The binder covers a surface made largely of β-strands on the target, a WYL domain-containing protein from Paenibacillus. The site mixes hydrophobic and charged side chains and takes in a loop and a short helical segment.

Target sequence, possibly a single domain of the protein: MKMSIGQTIEMIYLDKAGKITQRTIEVRGIRDGRIRATCLSTGQPRVFLAANILSWRPVPERQHA

Starting 87-residue minibinder: GEEDEEEEISAKQMKKMIKTFVKLLKKNPDDPEFVENFARNFFKRIKRNLMAKFSEEEREEIYEVLKKIIKTSGNSALEKLYKFLAQ

Predicted structure:
């Protein structure tokens, strides 16, 4: 399973403080073990470390109404 | 050494992580690949910190919690993790 730019994923992420969260992001860039993304809950851009993603899966695209 | 960040996981944070790990395993039972990857990567991270950062007593407590979860779940991804731990 391969992560792609433009993809919306659900992931379980281990942050710097040791907290594990399950969150949904839109992937905007993948480079050098870093993932630029938009957090869908806040709409804010964030950079995530790929090594700290404990698991991820695709989320179906929202249908255009 | 130009490491930007060092992993800092205290024994207290590790216990919280294990508690959250259990919660998320139970929450996602219908996606075995997602759960298997989560369990594998969590264990990989916890094993290094267990060996490096915890007292013998703290390690024992953490291992007992993990063992119970693995043994009672019946999930194949968790059985793989148990075999990895038992080595």
């Amino acid at each position: 399973m391969k992560m792609s730019i433009g993809q919306t994923i659900e992931m379980i992420y281990l942050d710097k403080a040791g907290k594990i969260t399950q969150r949904t992001i839109e992937v905007r860039g993948i480079r050098d073990g870093r993932i630029r993304a938009t957090c869908l809950s806040t709409g804010q851009p964030r950079v995530f470390l790929a090594a700290n993603i404990l698991s991820w899966r695709p989320v179906p695209e929202r249908q255009h109404a | 050494g130009e490491e930007d960040e060092e992993e800092e996981i205290s024994a207290k944070q590790m216990k919280k992580m294990i508690k959250t790990f259990v919660k998320l395993l139970k929450k996602n039972p219908d996606d075995p690949e997602f759960v298997e990857n989560f369990a594998r990567n969590f264990f990989k991270r916890i094993k290094r910190n267990l060996m490096a950062k915890f007292s013998e007593e703290e390690r024992e407590e953490i291992y007992e919690v993990l063992k119970k979860i693995i043994k009672t779940s019946g999930n194949s991804a968790l059985e793989k993790l148990y075999k990895f731990l038992a080595q």

The binder's first helix lies over target Ile12, Leu14, Ile20 and the turn around Ala17. Its second helix runs along target Ala51 to Arg57, and the loop between the helices reaches target Gln22 and Arg57. All structures and effects come from a model that predicts the complex and rates its interface; none is measured. Mutations are always in the binder, and target residues are labelled as such.

## Design 1

Thr20 to Phe, Phe34 to Asp and Phe38 to Leu are combined. Thr20, in helix 1, touches target Ile20. In helix 2, Phe34 lies against target Ile12 and Ser55 to Arg57, and Phe38 against target Ile12, Ile20 and Leu54.

Predicted affinity is far lower than for the starting design, which remains the working design. No reliable pose emerges. Stripping both rings from a hydrophobic patch and putting a charge there is a plausible cause.

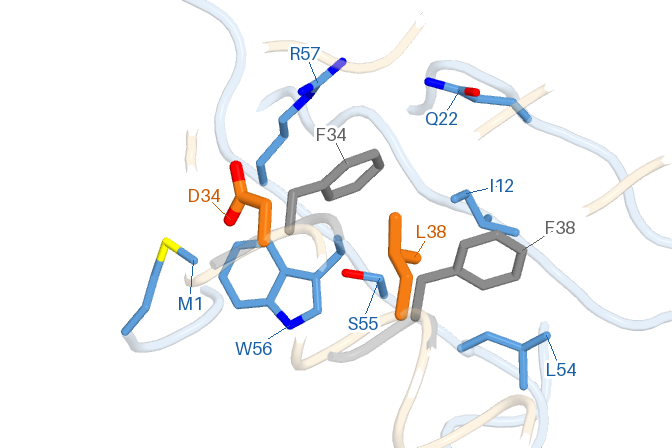
Phe34 to Asp and Phe38 to Leu are overlaid on the earlier pose near target Ile12 and Leu54 to Arg57, with old side chains gray, new ones orange and target residues blue. These views use one predicted model apiece and draw its polar contacts as dashes; only those that persist from model to model count as bonds in the text.

## Design 2

Ile9 to Tyr, in the N-terminal loop, accompanies Ala11 to Leu, in helix 1. Neither original residue keeps steady contact with the target.

The modelled strength of binding grows, and this becomes the working design. Tyr9 rests on target Leu14 and Gly18 and hydrogen-bonds to the backbone of target Asp15, while Leu11 makes no lasting contact. Tyrosine's ring and hydroxyl may suit a spot where a hydrophobic side chain adjoins exposed backbone, though neither mutation is tested alone.

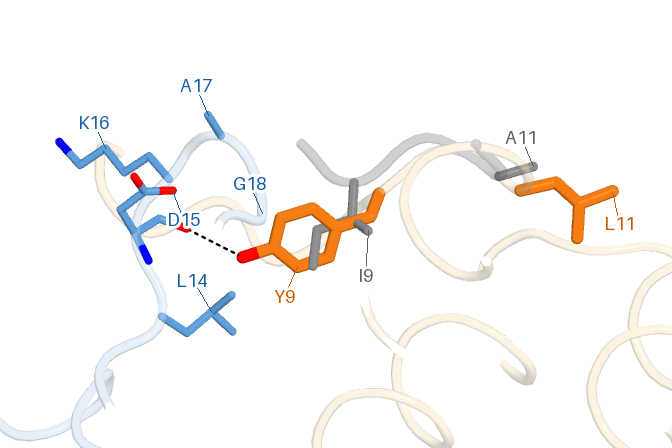
Ile9 to Tyr and Ala11 to Leu are shown with target Leu14 to Gly18.

## Design 3

Asn41 to Ile and Arg45 to His both fall in helix 2. Asn41 hydrogen-bonds to the backbone of target Leu54. Arg45 touches target Leu14 and hydrogen-bonds to target Asn52 and the Ala51 backbone.

The prediction is that binding is sharply down. Ile41 touches target Leu14, Asn52 and Leu54 without a hydrogen bond, and His45 disengages. The pose shifts: Asn28 and Asp31 lose their polar links, while the binder's N-terminus reaches target Arg46 and Val47. The hydrogen bonds from helix 2 probably help set the binder's position.

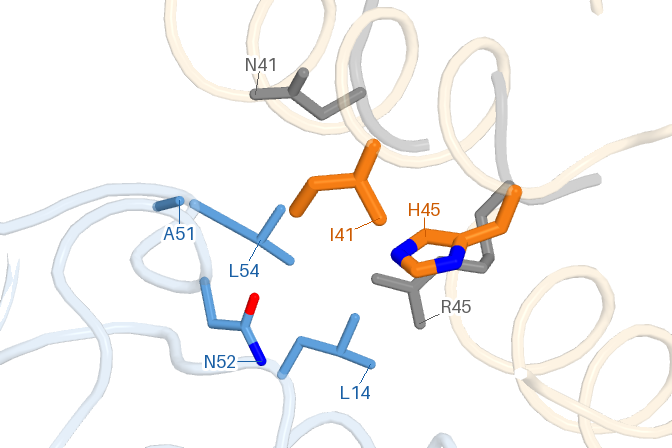
Asn41 to Ile and Arg45 to His appear with target Leu14, Ala51, Asn52 and Leu54, the old binder overlaid on the new pose.

## Design 4

The mutations are Asp4 to Tyr, Phe34 to Asp and Phe38 to Tyr. Asp4, in the N-terminal loop, has no steady partner, while both phenylalanines lie against target Ile12.

Compared with the working design, the computed outcome is a large loss of binding, and the binder cannot be placed with confidence. A carboxylate and an added hydroxyl may be costly to bury on this nonpolar patch.

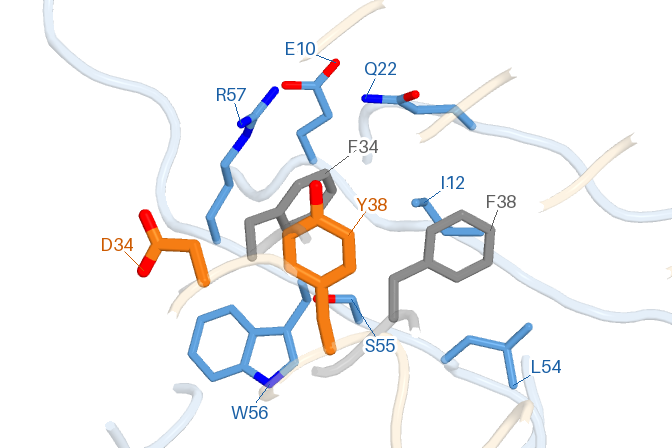
Phe38 to Tyr and Phe34 to Asp are overlaid on the earlier pose near target Ile12 and Leu54 to Arg57.

## Design 5

Asp4 to Trp joins Asp31 to Trp and Phe38 to Val. Asp4 lies off the interface, Asp31 forms a salt bridge from the interhelical loop to target Arg57, and Phe38 covers target Ile12, Ile20 and Leu54.

Together they are a major setback for predicted binding. Trp4 finds no partner, while Trp31 spreads over target Glu10 to Ile12 and Ser55 to Arg57. It hydrogen-bonds to target Ser55, and the Phe34 backbone stops doing so. Val38 no longer reaches target Ile20. The bulky indole may disturb Phe34, and valine is both small and a poor helix former.

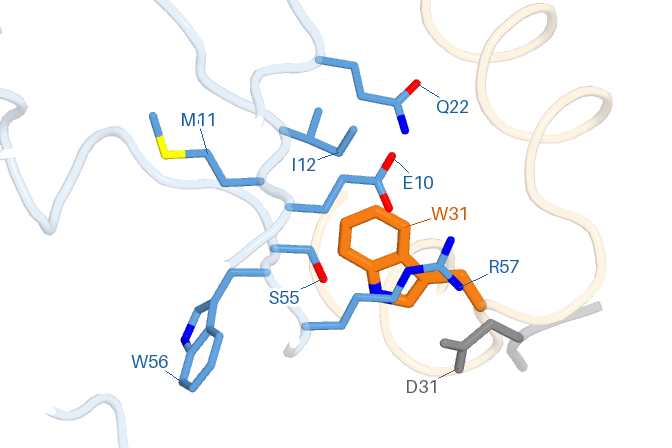
Asp31 to Trp is shown with target Glu10 to Ile12 and Ser55 to Arg57.

## Design 6

This design carries Glu5 to Asn, Phe34 to Trp and Arg45 to Glu. Glu5, in the N-terminal loop, grazes target Leu49. Phe34 sits among target Ile12, Gln22 and Ser55 to Arg57, and Arg45 bonds to target Ala51 and Asn52.

These mutations are expected to weaken the complex. Asn5 brushes target Asn52, and Trp34 keeps most of the phenylalanine's contacts. Glu45 still touches target Leu14 but loses the hydrogen bonds, a likely cost, since a carboxylate cannot donate to a backbone carbonyl.

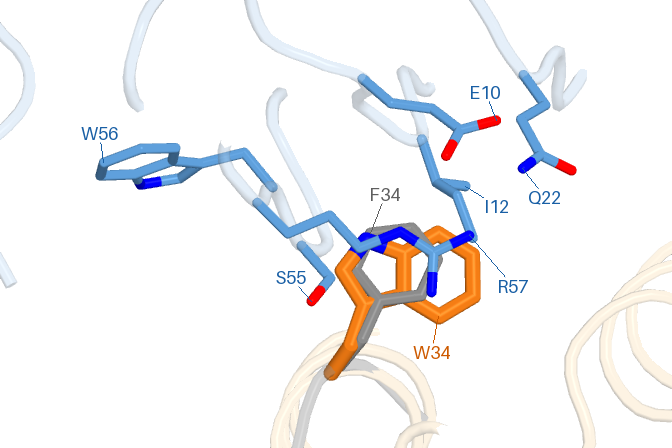
Phe34 to Trp is shown with target Ile12, Gln22 and Ser55 to Arg57.

## Design 7

Tyr9 to Arg is paired with Arg45 to Pro. Both original residues touch target Leu14 and hydrogen-bond to the target backbone.

Predicted affinity is much lower than for the working design, with no dependable pose. Proline probably distorts helix 2 as well as removing a hydrogen-bond donor, and arginine may be a poor substitute for the tyrosine ring.

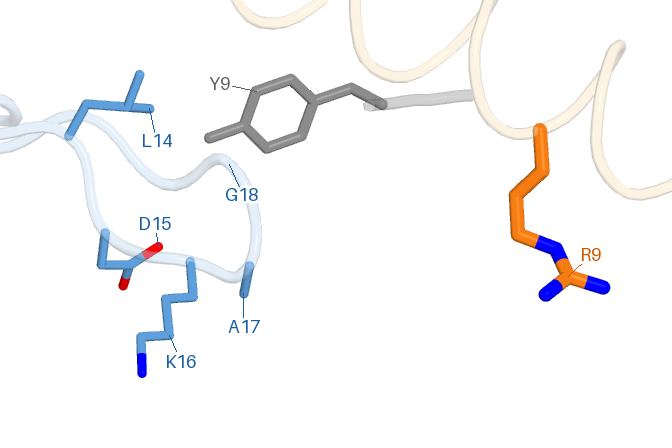
Tyr9 to Arg is overlaid on the earlier pose beside target Leu14 to Gly18.

## Design 8

Asn41 to Val and Phe42 to Met alter neighbours in helix 2. Asn41 bonds to the backbone of target Leu54, and Phe42 leans on target Ile20.

The computed strength of binding shrinks greatly. Val41 touches target Leu54 without the hydrogen bond, and Met42 has no steady contact. Leu24 and Phe34 gain some packing, but Tyr9, Gln13 and Met17 lose contacts at target Ala17 and Gly18. This suggests that the two mutations also loosen the hold on the target's turn.

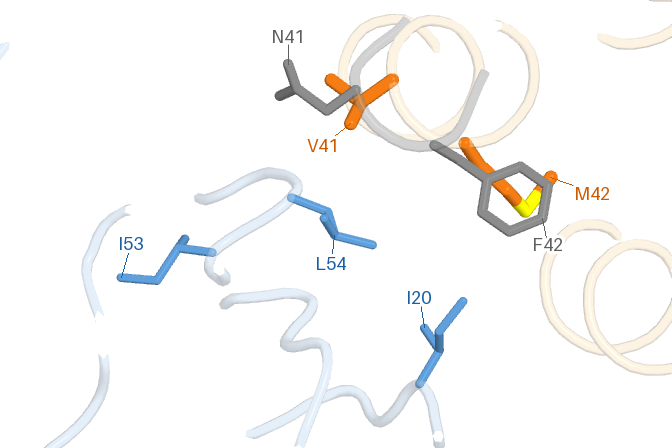
Asn41 to Val and Phe42 to Met are shown with target Ile20, Ile53 and Leu54.

## Design 9

Tyr9 to Asn, Asn41 to Ile and Arg45 to Gln replace residues that hydrogen-bond to the target backbone at Asp15, Leu54 and Ala51, respectively.

The model's call is that binding is steeply down, and the pose is uncertain. An isoleucine side chain cannot hydrogen-bond, and the two amides are shorter than the residues they replace, so several anchors may fail at once.

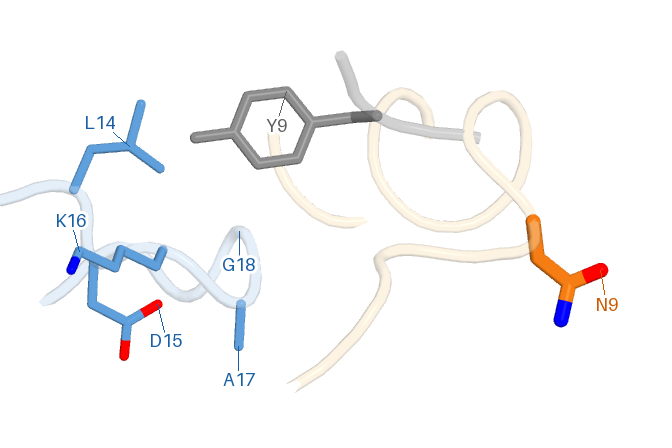
Tyr9 to Asn is overlaid on the earlier pose beside target Leu14 to Gly18.

## Design 10

The mutations are Tyr9 to Glu, Gln13 to His and Phe38 to Trp. Tyr9 rests on target Leu14 and Gly18, Gln13 in helix 1 bonds to the backbone of target Ala17, and Phe38 contacts target Ile12, Ile20 and Leu54.

Against the working design, the predicted result is a heavy loss of binding. Without a trustworthy pose the cause stays open, though tryptophan may be too large for its site and glutamate lacks the ring that covers target Leu14.

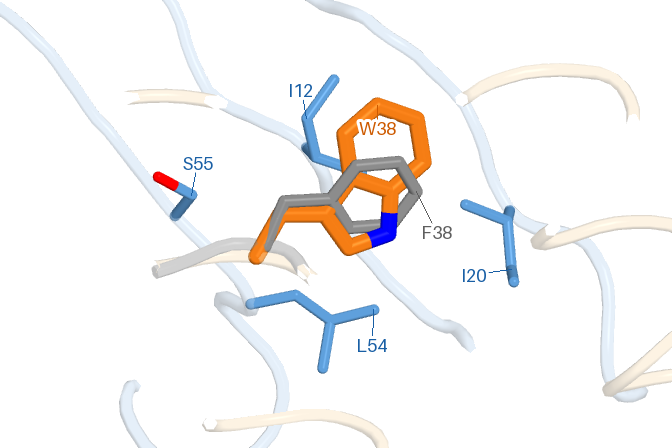
Phe38 to Trp is shown with target Ile12, Ile20, Leu54 and Ser55.

## Design 11

Asp4 to Trp comes with Leu24 to Val and Phe34 to Arg. Asp4 has no regular partner, Leu24 in helix 1 skims target Ile12, Ile20 and Gln22, and Phe34 lies against target Ile12 and Arg57, among others.

In this binder, the set is a severe setback for modelled binding and yields no reliable pose. Arg34 would put a positive charge beside target Arg57 and over a hydrophobic side chain, which is probably unfavourable.

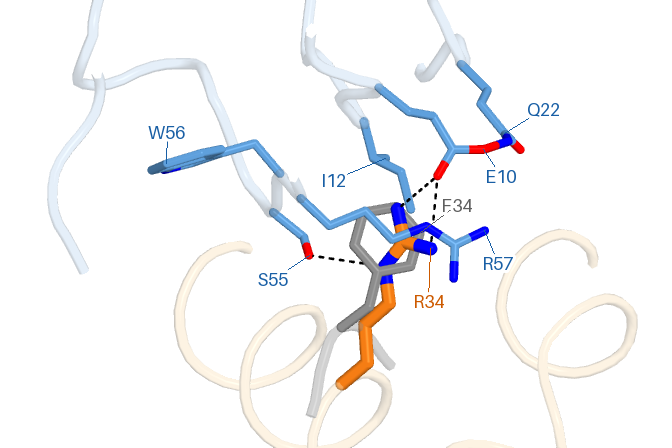
Phe34 to Arg is shown with target Glu10, Ile12 and Ser55 to Arg57.

## Design 12

Leu24 to Gln, Asp31 to Tyr and Phe38 to Asp are combined. Leu24 touches the target only lightly, Asp31 pairs with target Arg57, and Phe38 covers target Ile12, Ile20 and Leu54.

The combination is expected to weaken the complex greatly, and the binder's placement is unresolved. One likely burden is Asp38, which would have to shed water to sit among aliphatic side chains.

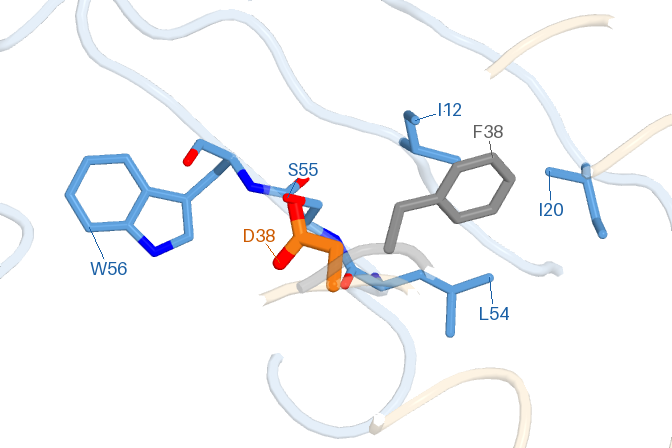
Phe38 to Asp is overlaid on the earlier pose near target Ile12, Ile20 and Leu54.

## Design 13

Phe34 to His and Asn41 to Tyr change two residues facing the same target strand, the first at Ser55 to Arg57 and the second at Leu54.

Computed affinity falls far below that of the working design, with no convincing pose. Histidine is smaller and more polar than phenylalanine, and tyrosine may be too long to reproduce asparagine's close approach to the target backbone.

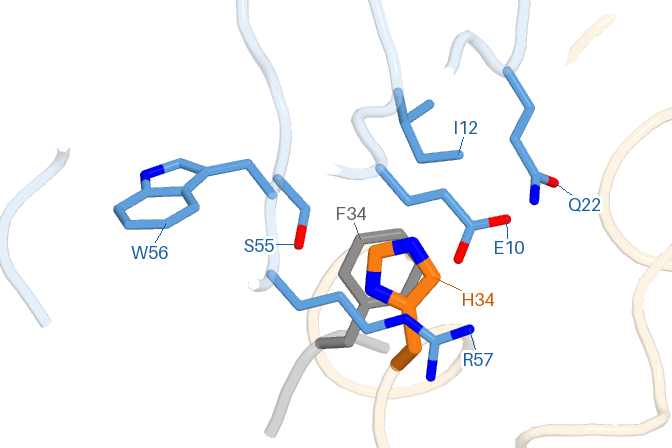
Phe34 to His is shown with target Ile12, Gln22 and Ser55 to Arg57.

## Design 14

This design carries Glu2 to Pro, Glu7 to Gln and Arg45 to Lys. The glutamates, in the N-terminal loop, make no steady contact, while Arg45 engages target Leu14, Ala51 and Asn52.

The predicted strength of binding grows, and all three mutations enter the working design. Lys45 preserves arginine's packing and hydrogen bonds, Gln7 now lies against target Lys16, and Pro2 has no partner. A long, positive donor evidently still fits position 45, but its share of the gain cannot be separated from that of the loop mutations.

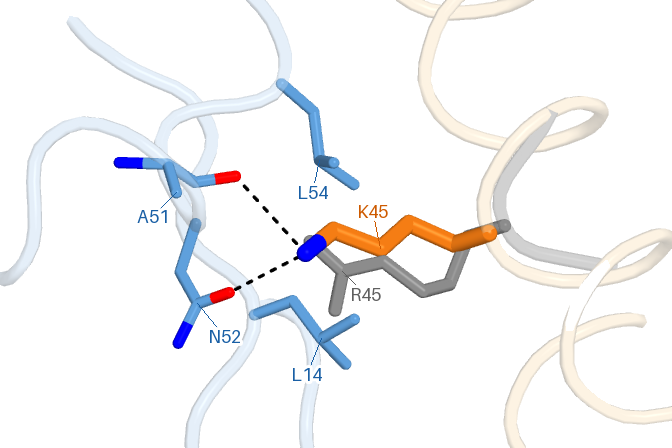
Arg45 to Lys is shown with target Leu14, Ala51, Asn52 and Leu54.

## Design 15

Asp31 to Leu is paired with Phe34 to Ala. Both original residues contact target Arg57, and Phe34 also reaches target Ile12, Gln22, Ser55 and Trp56.

The forecast is that binding is far down, and the model settles on no clear pose. Alanine's methyl group probably leaves bare the surface that the ring covers.

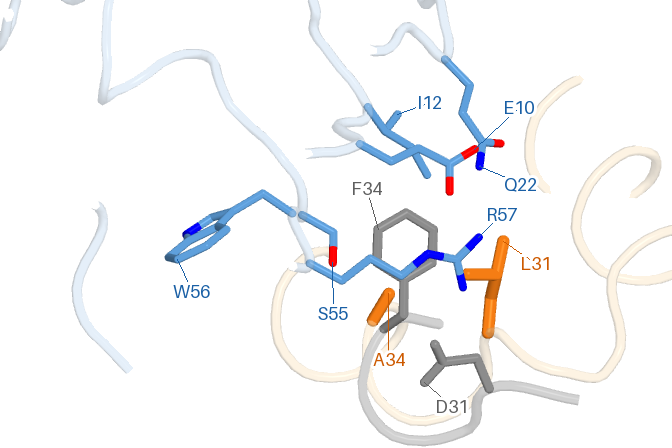
Phe34 to Ala and Asp31 to Leu are overlaid on the earlier pose near target Ile12 and Ser55 to Arg57.

## Design 16

Gln13 to Pro accompanies Phe34 to His. Gln13 bonds to the backbone of target Ala17, and Phe34 rests on target Ile12, Gln22 and Ser55 to Arg57.

Relative to the working design, the modelled outcome is a large loss of binding. Pro13 disengages, and Tyr9 loses touch with target Ala17. His34 retains most of the ring's contacts and adds a hydrogen bond to target Ser55. Proline may unsettle helix 1, although histidine's polarity could also contribute.

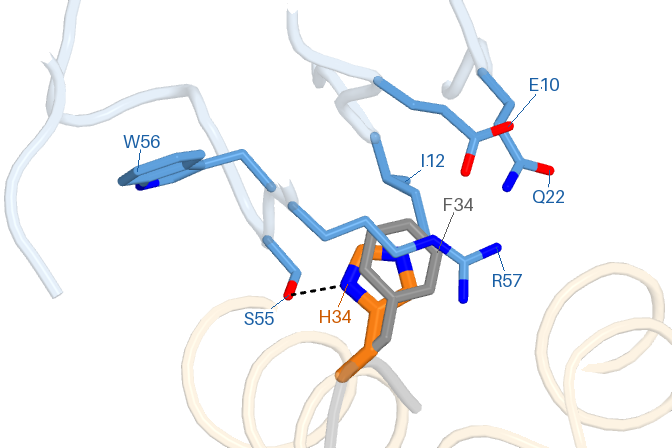
Phe34 to His is shown with target Glu10, Ile12 and Ser55 to Arg57.

## Design 17

The mutations are Asp31 to Arg, Thr72 to Lys and Ser76 to Pro. Asp31 forms the salt bridge to target Arg57, while Thr72 and Ser76, in helices 3 and 4, lie off the interface.

Together they are a predicted improvement for binding and pass into the working design. Arg31 forms a salt bridge with target Glu10 and lies against target Arg57 despite their like charges, while Asn28 loses its hydrogen bond to that arginine. The new pairing may outweigh these costs. Lys72 and Pro76 make no steady contact, but indirect effects from them cannot be excluded.

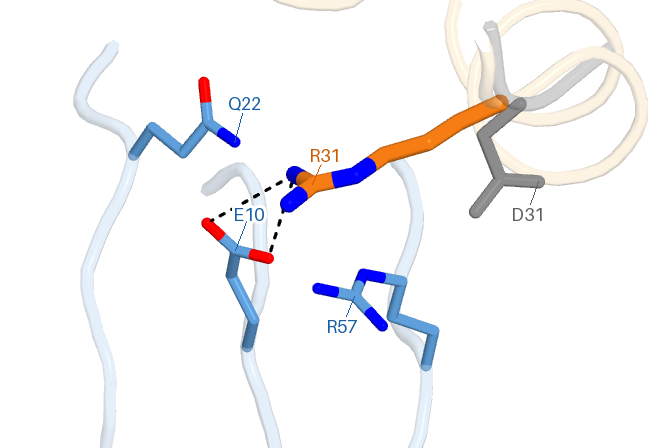
Asp31 to Arg is shown with target Glu10, Gln22 and Arg57.

## Design 18

Glu3 to Lys is combined with Met17 to Ala. Glu3, in the N-terminal loop, has no steady partner, and Met17, in helix 1, spans target Leu14, Gly18 and Ile20.

The pair is expected to weaken the complex and is not kept. Lys3 stays unengaged. Ala17 touches target Ile20 and gains a backbone hydrogen bond to target Gly18, but misses target Leu14. Thr20 and Leu24 gain contacts with target Ile20, and Gln13 trades its hydrogen bond to target Ala17 for packing. These adjustments apparently do not make up for methionine's reach.

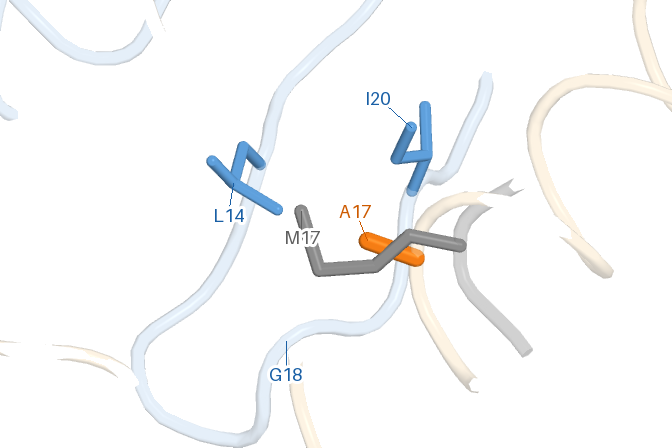
Met17 to Ala is shown with target Leu14, Gly18 and Ile20.

## Final design

Design 17 is the best overall, with a confidently modelled interface and far better predicted binding than the start. It carries Glu2 to Pro, Glu7 to Gln, Ile9 to Tyr, Ala11 to Leu, Asp31 to Arg, Arg45 to Lys, Thr72 to Lys and Ser76 to Pro.

Final sequence: GPEDEEQEYSLKQMKKMIKTFVKLLKKNPDRPEFVENFARNFFKKIKRNLMAKFSEEEREEIYEVLKKIIKKSGNPALEKLYKFLAQ

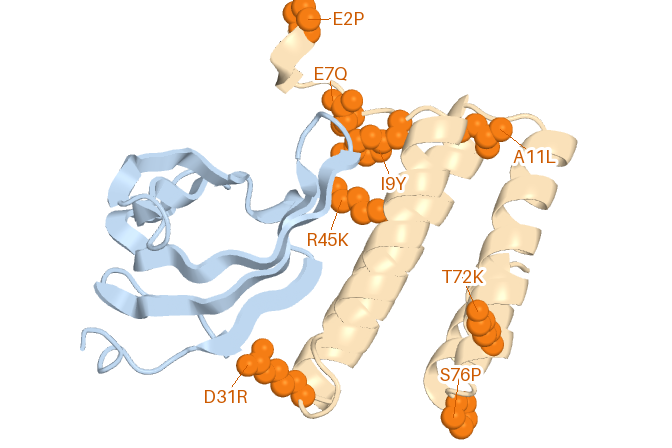
The final complex is shown with the target pale blue, the binder pale orange and side chains that differ from the start as orange spheres.

## What the target wants from a binder

Because every design changes several residues, preferences at single positions are inferences. The predictions favour a hydrophobic core, with Phe34, Phe38, Phe42 and Met17 covering target Ile12, Leu14, Ile20 and Leu54 to Arg57. Around it they favour side chains that hydrogen-bond to the target backbone: a compact asparagine at 41 for target Leu54, a long lysine or arginine at 45 for target Ala51, and Gln7, Tyr9 and Gln13 for the turn at target Asp15 to Ala17. Position 31 suits a charged side chain, with aspartate reaching target Arg57 or, in the best design, arginine reaching target Glu10.

The predictions disfavour designs that shrink the core residues or make them charged or polar, and enlarging the rings at 34 or 38 shows no benefit in the combinations tried. They also argue against giving up the Tyr9 ring, removing the hydrogen bonds at 41 and 45, or placing proline in either helix that meets the target.